The starting design is a 94-residue minibinder that rests a helix and a pair of strands against an XRE family transcriptional regulator from Geobacteraceae. All structures and outcomes here are computational predictions, with no experimental measurements behind them.

Target sequence: MKEVREEEIEEAAVIDSGGNVFADLGLPDAEELLAKSAIAVKINQILDKRHLSQTEAAALLGITQPKVSMIQHGKLRGFSLEKLCNLLTLLGHDVDIAIRETKKGGVGHMRVVNA

Starting design: MKEKILKLRFKFENNRFVPLNLSGLEATKVAKILKSEGKKVLGVKVSLYPDRTIEFAIKFVELEEGEEPDEEGIEKVEEALEQGQFYALKYFSQ

In silico complex, binder last:
Amino acid sequence: MKEVREEEIEEAAVIDSGGNVFADLGLPDAEELLAKSAIAVKINQILDKRHLSQTEAAALLGITQPKVSMIQHGKLRGFSLEKLCNLLTLLGHDVDIAIRETKKGGVGHMRVVNA
Amino acid sequence: MKEKILKLRFKFENNRFVPLNLSGLEATKVAKILKSEGKKVLGVKVSLYPDRTIEFAIKFVELEEGEEPDEEGIEKVEEALEQGQFYALKYFSQ
């Protein structure tokens, strides 16, 4: 089996990364997927800092233990962005939604920023 | 029927994923695989390296004429990419 590690210069275009691997790979809904991941990472950091077991986290979050496990392993397809934000509020975190006009024109962007 | 591997590498820097070996041609290949154009995906391996590099290794073969795209393989690629980005954010942002 041959690994393909080559740079073909012909027809190649420079790719400017926007900091989102989903967008760089052409996946749909890339900004939403990155946002979900960022929120889930924050949820997991809070659970870890509080030393909560999966059972304790499930009780606090009002979800099943298997769903806590899904969040801890990045299996986020079954969670809406809204649901993940609600979980943060149950963990004692405020979620602020800031809306601003895009400075450079064109289609706006959605991202999660650390407060 | 020969297996091929597409390797995609990103460096995590300043809360951003920077492509290390993507070009317009390679990005097109990934998009074609994800849209099921002429490929059958056999598997995806995700590797995290101490230098904050994430690598996706997509193994595939060409579709035979008349063969339908493998939706399960494409979903596996999508899942691996989603989980890989989650793990990179989790482990490299600390």

On the binder's second helix, Phe86 nestles among target Ser37, Ala40, Val41 and Gln72 to Gly74, while Glu78 and Glu82 form salt bridges with target Arg77. From the binder's strands, Phe10 and Phe17 cover target Val21, and Leu8 meets target Leu25.

## Trial 1: Alanine in the second helix

What does Q85A do? The modelled interface improves greatly, and the substitution is kept. Binder Gln85 hydrogen-bonds to the backbone of target Val21 and touches target Phe22 and Leu34. Alanine retains only nonpolar contact with target Val21 and Phe22, and the binder shifts, bringing its Phe56 onto target Leu25. A small side chain probably fits this greasy patch better than a long polar one.

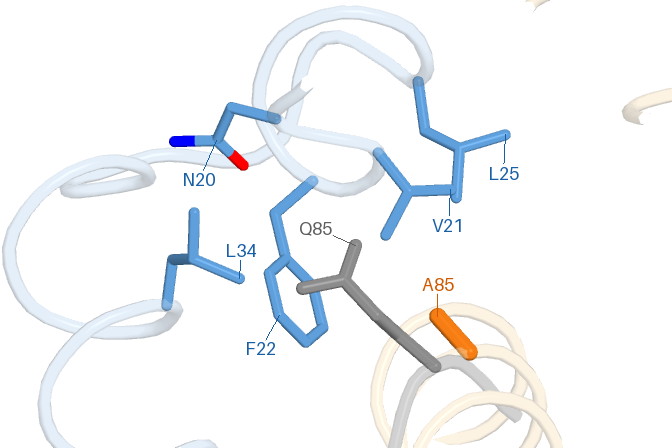
Q85A near target Val21, Phe22 and Leu34, with the old side chain gray, the new one orange and target residues blue. These views use one predicted model apiece and draw its polar contacts as dashes; the discussion ignores those that don't recur across predictions.

## Trial 2: The first strand and a loop

How do F10R, N21R and E26N fare? The modelled interface is about unchanged, and none is kept. Binder Phe10 lies against target Val21, Asp24 and Leu25, whereas arginine only grazes the latter two. Neither loop position has a lasting contact before or after.

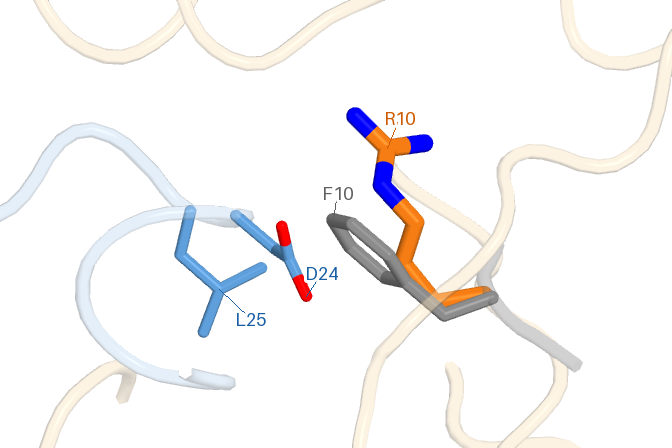
F10R beside target Asp24 and Leu25.

## Trial 3: Arginine with leucine

What if F10R comes with G84L? The pair is computed to be unfavorable. Binder Arg10 only skims target Asp24, and a shift takes binder Phe86 off target Leu76. Position 84 has no steady target contact either way, so leucine's bulk may act indirectly, though it is not tested alone.

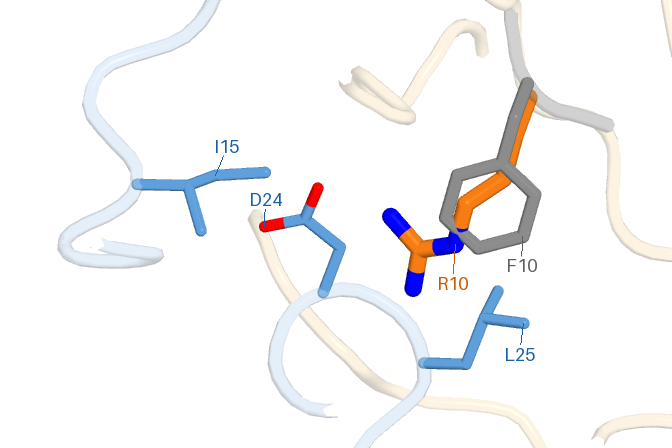
F10R with target Ile15, Asp24 and Leu25.

## Trial 4: A loop leucine

Does L20A matter? It is computed to be roughly neutral and is set aside. The binder moves and its Leu22 leaves target Asp24, but neither leucine nor alanine at position 20 engages the target, which may explain the indifference.

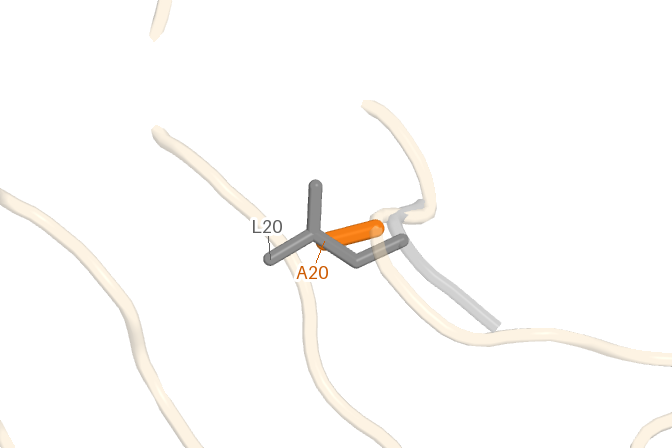
L20A, with no target residue near enough to draw.

## Trial 5: Along the second helix

What comes of Q83K, A85L and L89H? The modelled interface deteriorates sharply, with no reliable placement of the binder. Beforehand, binder Gln83 touches target Lys75, while binder Ala85 and Leu89 meet target Phe22. Crowding at 85, polarity at 89 and repulsion between lysines are all plausible causes.

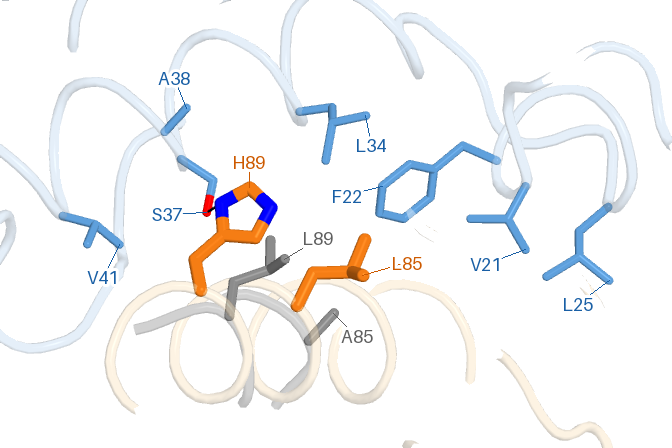
L89H and A85L near target Val21, Phe22, Leu34 and Ser37.

## Trial 6: Around the second strand

Do R16K, F17T and N21S change things? The modelled interface holds about level, so the best design so far still carries only Q85A. Binder position 16 loses a faint contact, Thr17 trades target Val21 for glancing contacts around target Gly18, and Ser21 brushes target Asp24. New packing by binder Leu81 and Leu89 may compensate.

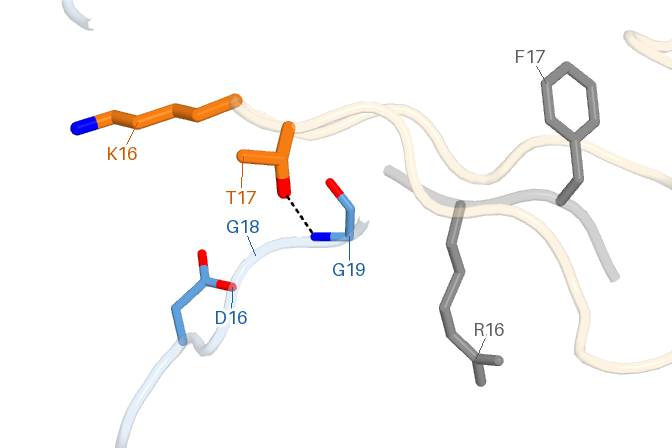
F17T and R16K near target Asp16, Gly18 and Gly19.

## Trial 7: Charged side chains

How does the binder take R9K, E82K and K90Y? They are computed to be strongly unfavorable, leaving its placement uncertain. Before the change, binder Arg9 pairs with target Glu6, binder Glu82 with target Arg77, and binder Lys90 with the backbone of target Gln72. Placing lysine opposite arginine is a likely problem, but its effect is not isolated.

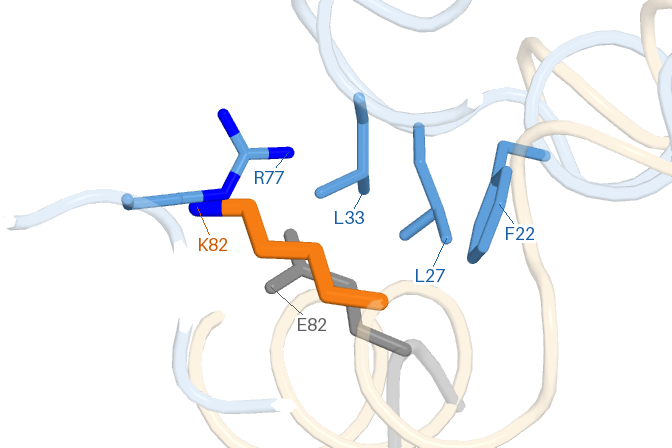
E82K with target Phe22, Leu27, Leu33 and Arg77.

## Trial 8: Both helices

What happens with T28D, E78K and L81M? The modelled interface improves, and all three carry forward. Binder position 81 moves from target Leu27 to Leu25, which may suit flexible methionine. Binder Lys78 keeps target Leu27 but loses Pro28, and position 28 stays out of contact.

The binder also resettles: its Phe12 reaches target Val21, and its Phe17 gains target Leu25 and a backbone hydrogen bond to target Asp24. No single substitution can claim the credit.

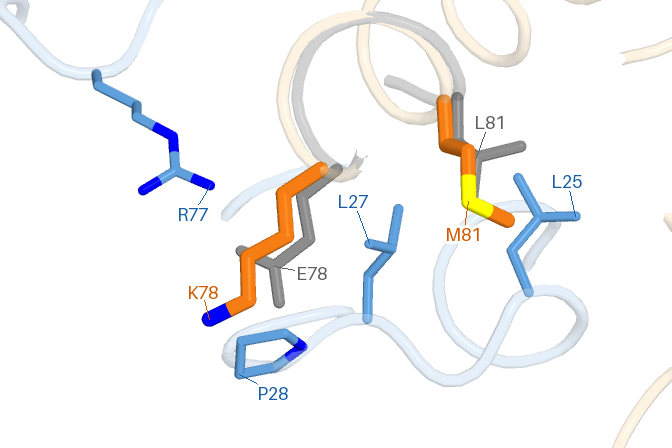
L81M and E78K near target Leu25, Leu27, Pro28 and Arg77.

## Trial 9: Aspartate and arginine

And E26D with Y87R? The pair is computed to be favorable and joins the best design so far. Binder Asp26 lies against target Leu25 and Gly26, where glutamate has no steady contact, while Arg87 gives up tyrosine's contact with target His73. The shorter acid may fit this turn better, though either substitution could contribute.

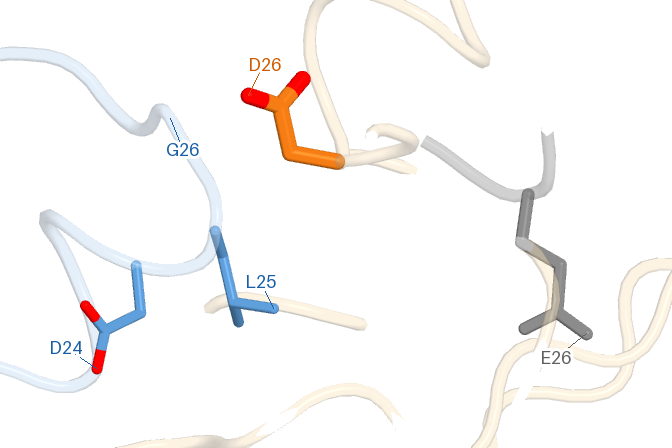
E26D beside target Asp24, Leu25 and Gly26.

## Trial 10: Threonine on its own

What does F17T do alone? The modelled interface deteriorates greatly. Binder Phe17 spans target Val21, Asp24 and Leu25; threonine touches only the aspartate and loses the backbone hydrogen bond. Binder Asn15 also lets go. Since trial 6 tolerates this substitution in company, the ring seems to matter more in the binder's present position.

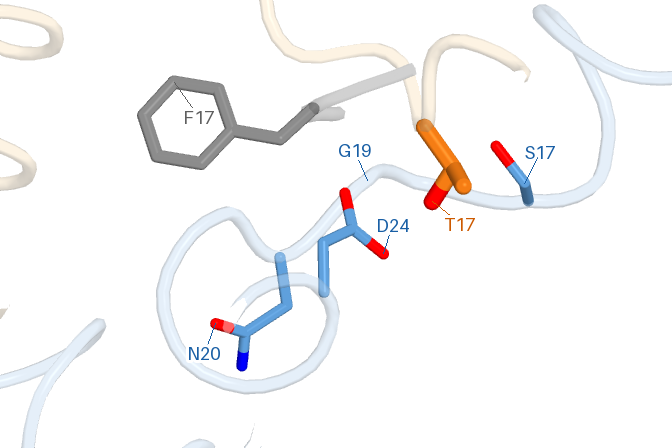
F17T near target Gly19, Asn20 and Asp24.

## Trial 11: Tryptophans and a lysine

Where do F17W, A27K and Q83W lead? They are computed to be highly unfavorable. Binder Trp17 keeps target Val21 but leaves Asp24 and Leu25, and binder Trp83 still meets target Lys75. Binder Lys27 gains a salt bridge to target Asp24 while losing alanine's backbone hydrogen bond to target Leu25, possibly a poor exchange.

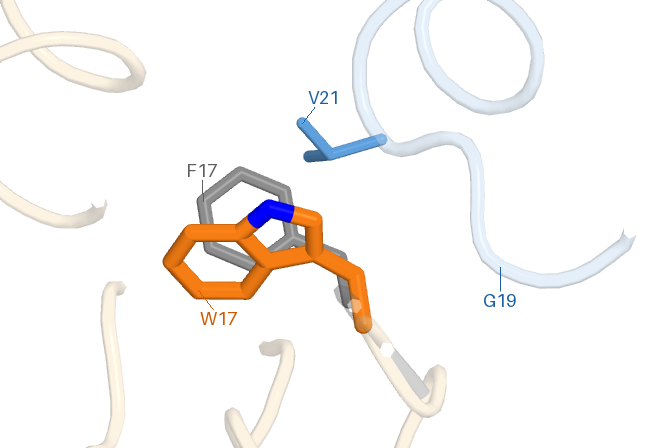
F17W beside target Gly19 and Val21.

## Trial 12: Nonpolar positions

What about F17L, M81E and L89F? The modelled interface deteriorates severely, and no dependable arrangement emerges. The original side chains together cover target Val21, Phe22, Leu25 and Leu34. Burying glutamate there could be costly, as could reshaping the other two.

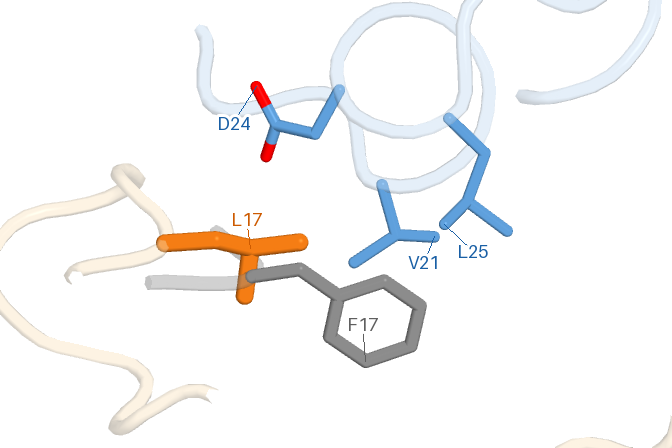
F17L with target Val21, Asp24 and Leu25.

## Trial 13: Second strand and first helix

How do R16W, A27R and D28E play out? The set is computed to be very unfavorable. Binder Trp16 stays by target Gly19 but cannot keep arginine's salt bridge to target Asp24. Binder Arg27 takes over that bridge and loses the backbone bond to target Leu25, while position 28 loses its light contacts. As in trial 11, a long side chain at 27 may hinder close approach.

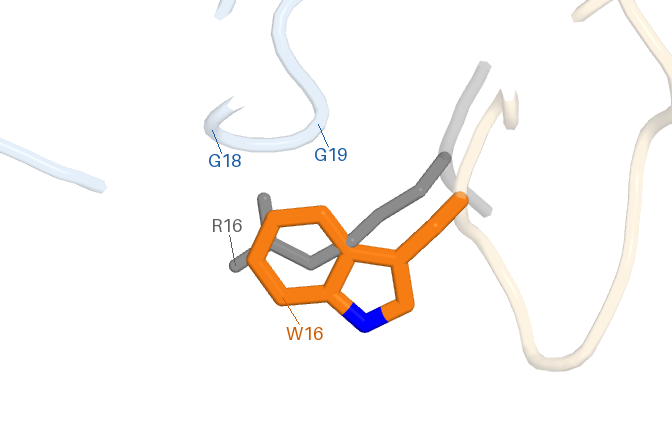
R16W near target Gly18 and Gly19.

## Trial 14: Replacing two acids

What follows from D26V and E82W? The modelled interface deteriorates markedly. Binder Val26 loses target Leu25 and Gly26. Binder Trp82 still touches target Phe22, Leu33 and Arg77 but forfeits the salt bridge. Binder Glu79 pairs with that arginine instead, apparently without making up the losses.

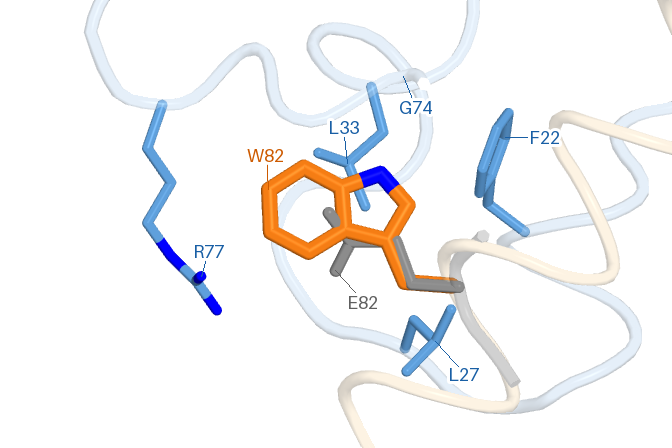
E82W among target Phe22, Leu27, Leu33 and Arg77.

## Trial 15: Positions 16, 17 and 27

What is the effect of R16K, F17T and A27E? It is computed to be strongly unfavorable. The binder sits differently, and these positions lose their hold on the target stretch from Gly19 to Leu27. F17T could account for much of this, given trial 10.

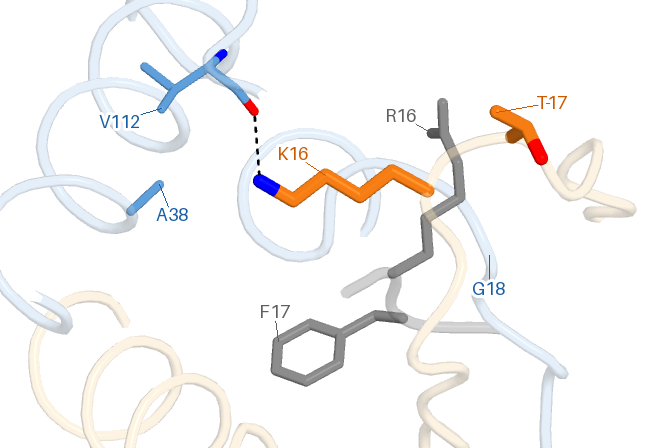
F17T and R16K with target Gly18, Ala38 and Val112.

## Trial 16: Around target Leu25

How do F56G and M81I compare with the best design so far? The modelled interface deteriorates steeply. Isoleucine keeps methionine's contact with target Leu25, but glycine loses phenylalanine's. Removing the ring may leave a cavity or loosen the binder's sheet, and branched isoleucine may suit the helix less.

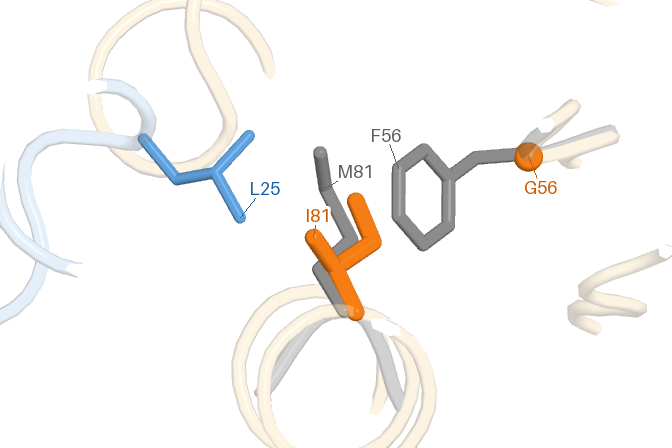
M81I and F56G around target Leu25.

## Trial 17: Lysine and methionine

What do R16K and D26M bring? They are computed to be unfavorable. Binder Lys16 stays against target Gly19 but, despite its charge, loses the salt bridge to target Asp24. Binder Asn15 also loses its backbone bond to target Asn20. Methionine preserves aspartate's contacts, so the evidence leans toward position 16 without settling it.

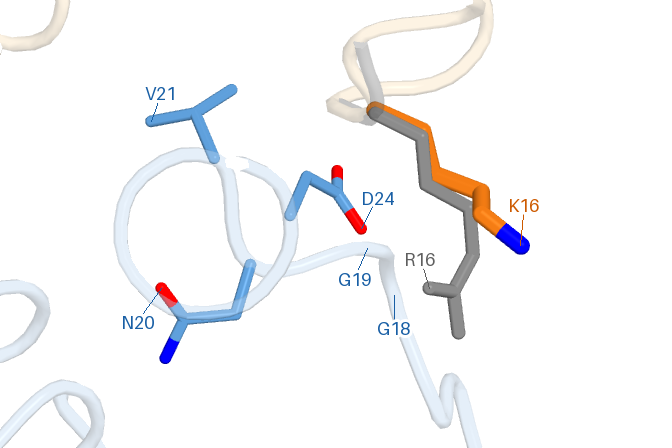
R16K near target Gly19, Asn20 and Asp24.

## What this target wants

The best design overall comes from trial 9 and carries E26D, T28D, E78K, L81M, Q85A and Y87R. Its modelled interface is confidently predicted and greatly improved over the start.

Final design: MKEKILKLRFKFENNRFVPLNLSGLDADKVAKILKSEGKKVLGVKVSLYPDRTIEFAIKFVELEEGEEPDEEGIEKVKEAMEQGAFRALKYFSQ

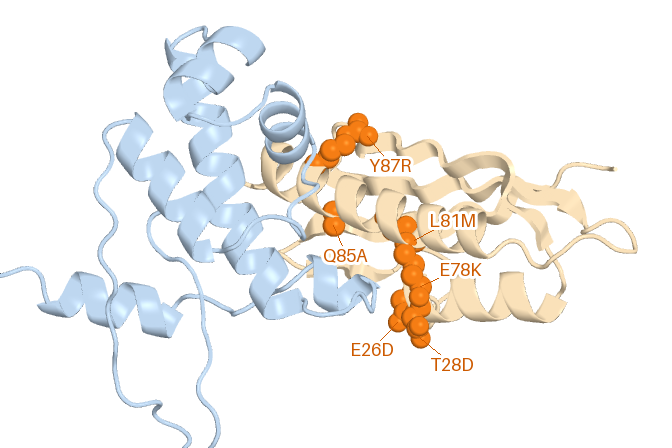
The final complex, with the target pale blue, the binder pale orange and side chains that differ from the start as orange spheres.

The predictions favor nonpolar cover for target Val21, Phe22 and Leu25. The clearest evidence is for a small alanine at binder position 85 and, in the final arrangement, phenylalanine at 17. Binder Phe56, Met81 and Leu89 extend that cover, though they are only tested in combinations. Binder Phe86 fills the neighboring site by target Ala40 and Val41 and is never varied.

Around this patch, the predictions favor binder Arg16 opposite target Asp24, binder Glu82 opposite target Arg77, and compact binder Asp26 and Ala27 beside target Leu25. They disfavor threonine at 17 in the final arrangement, along with combinations that enlarge 27 or 85, strip the ring from 56, put charge at 81, or replace Arg16 or Glu82.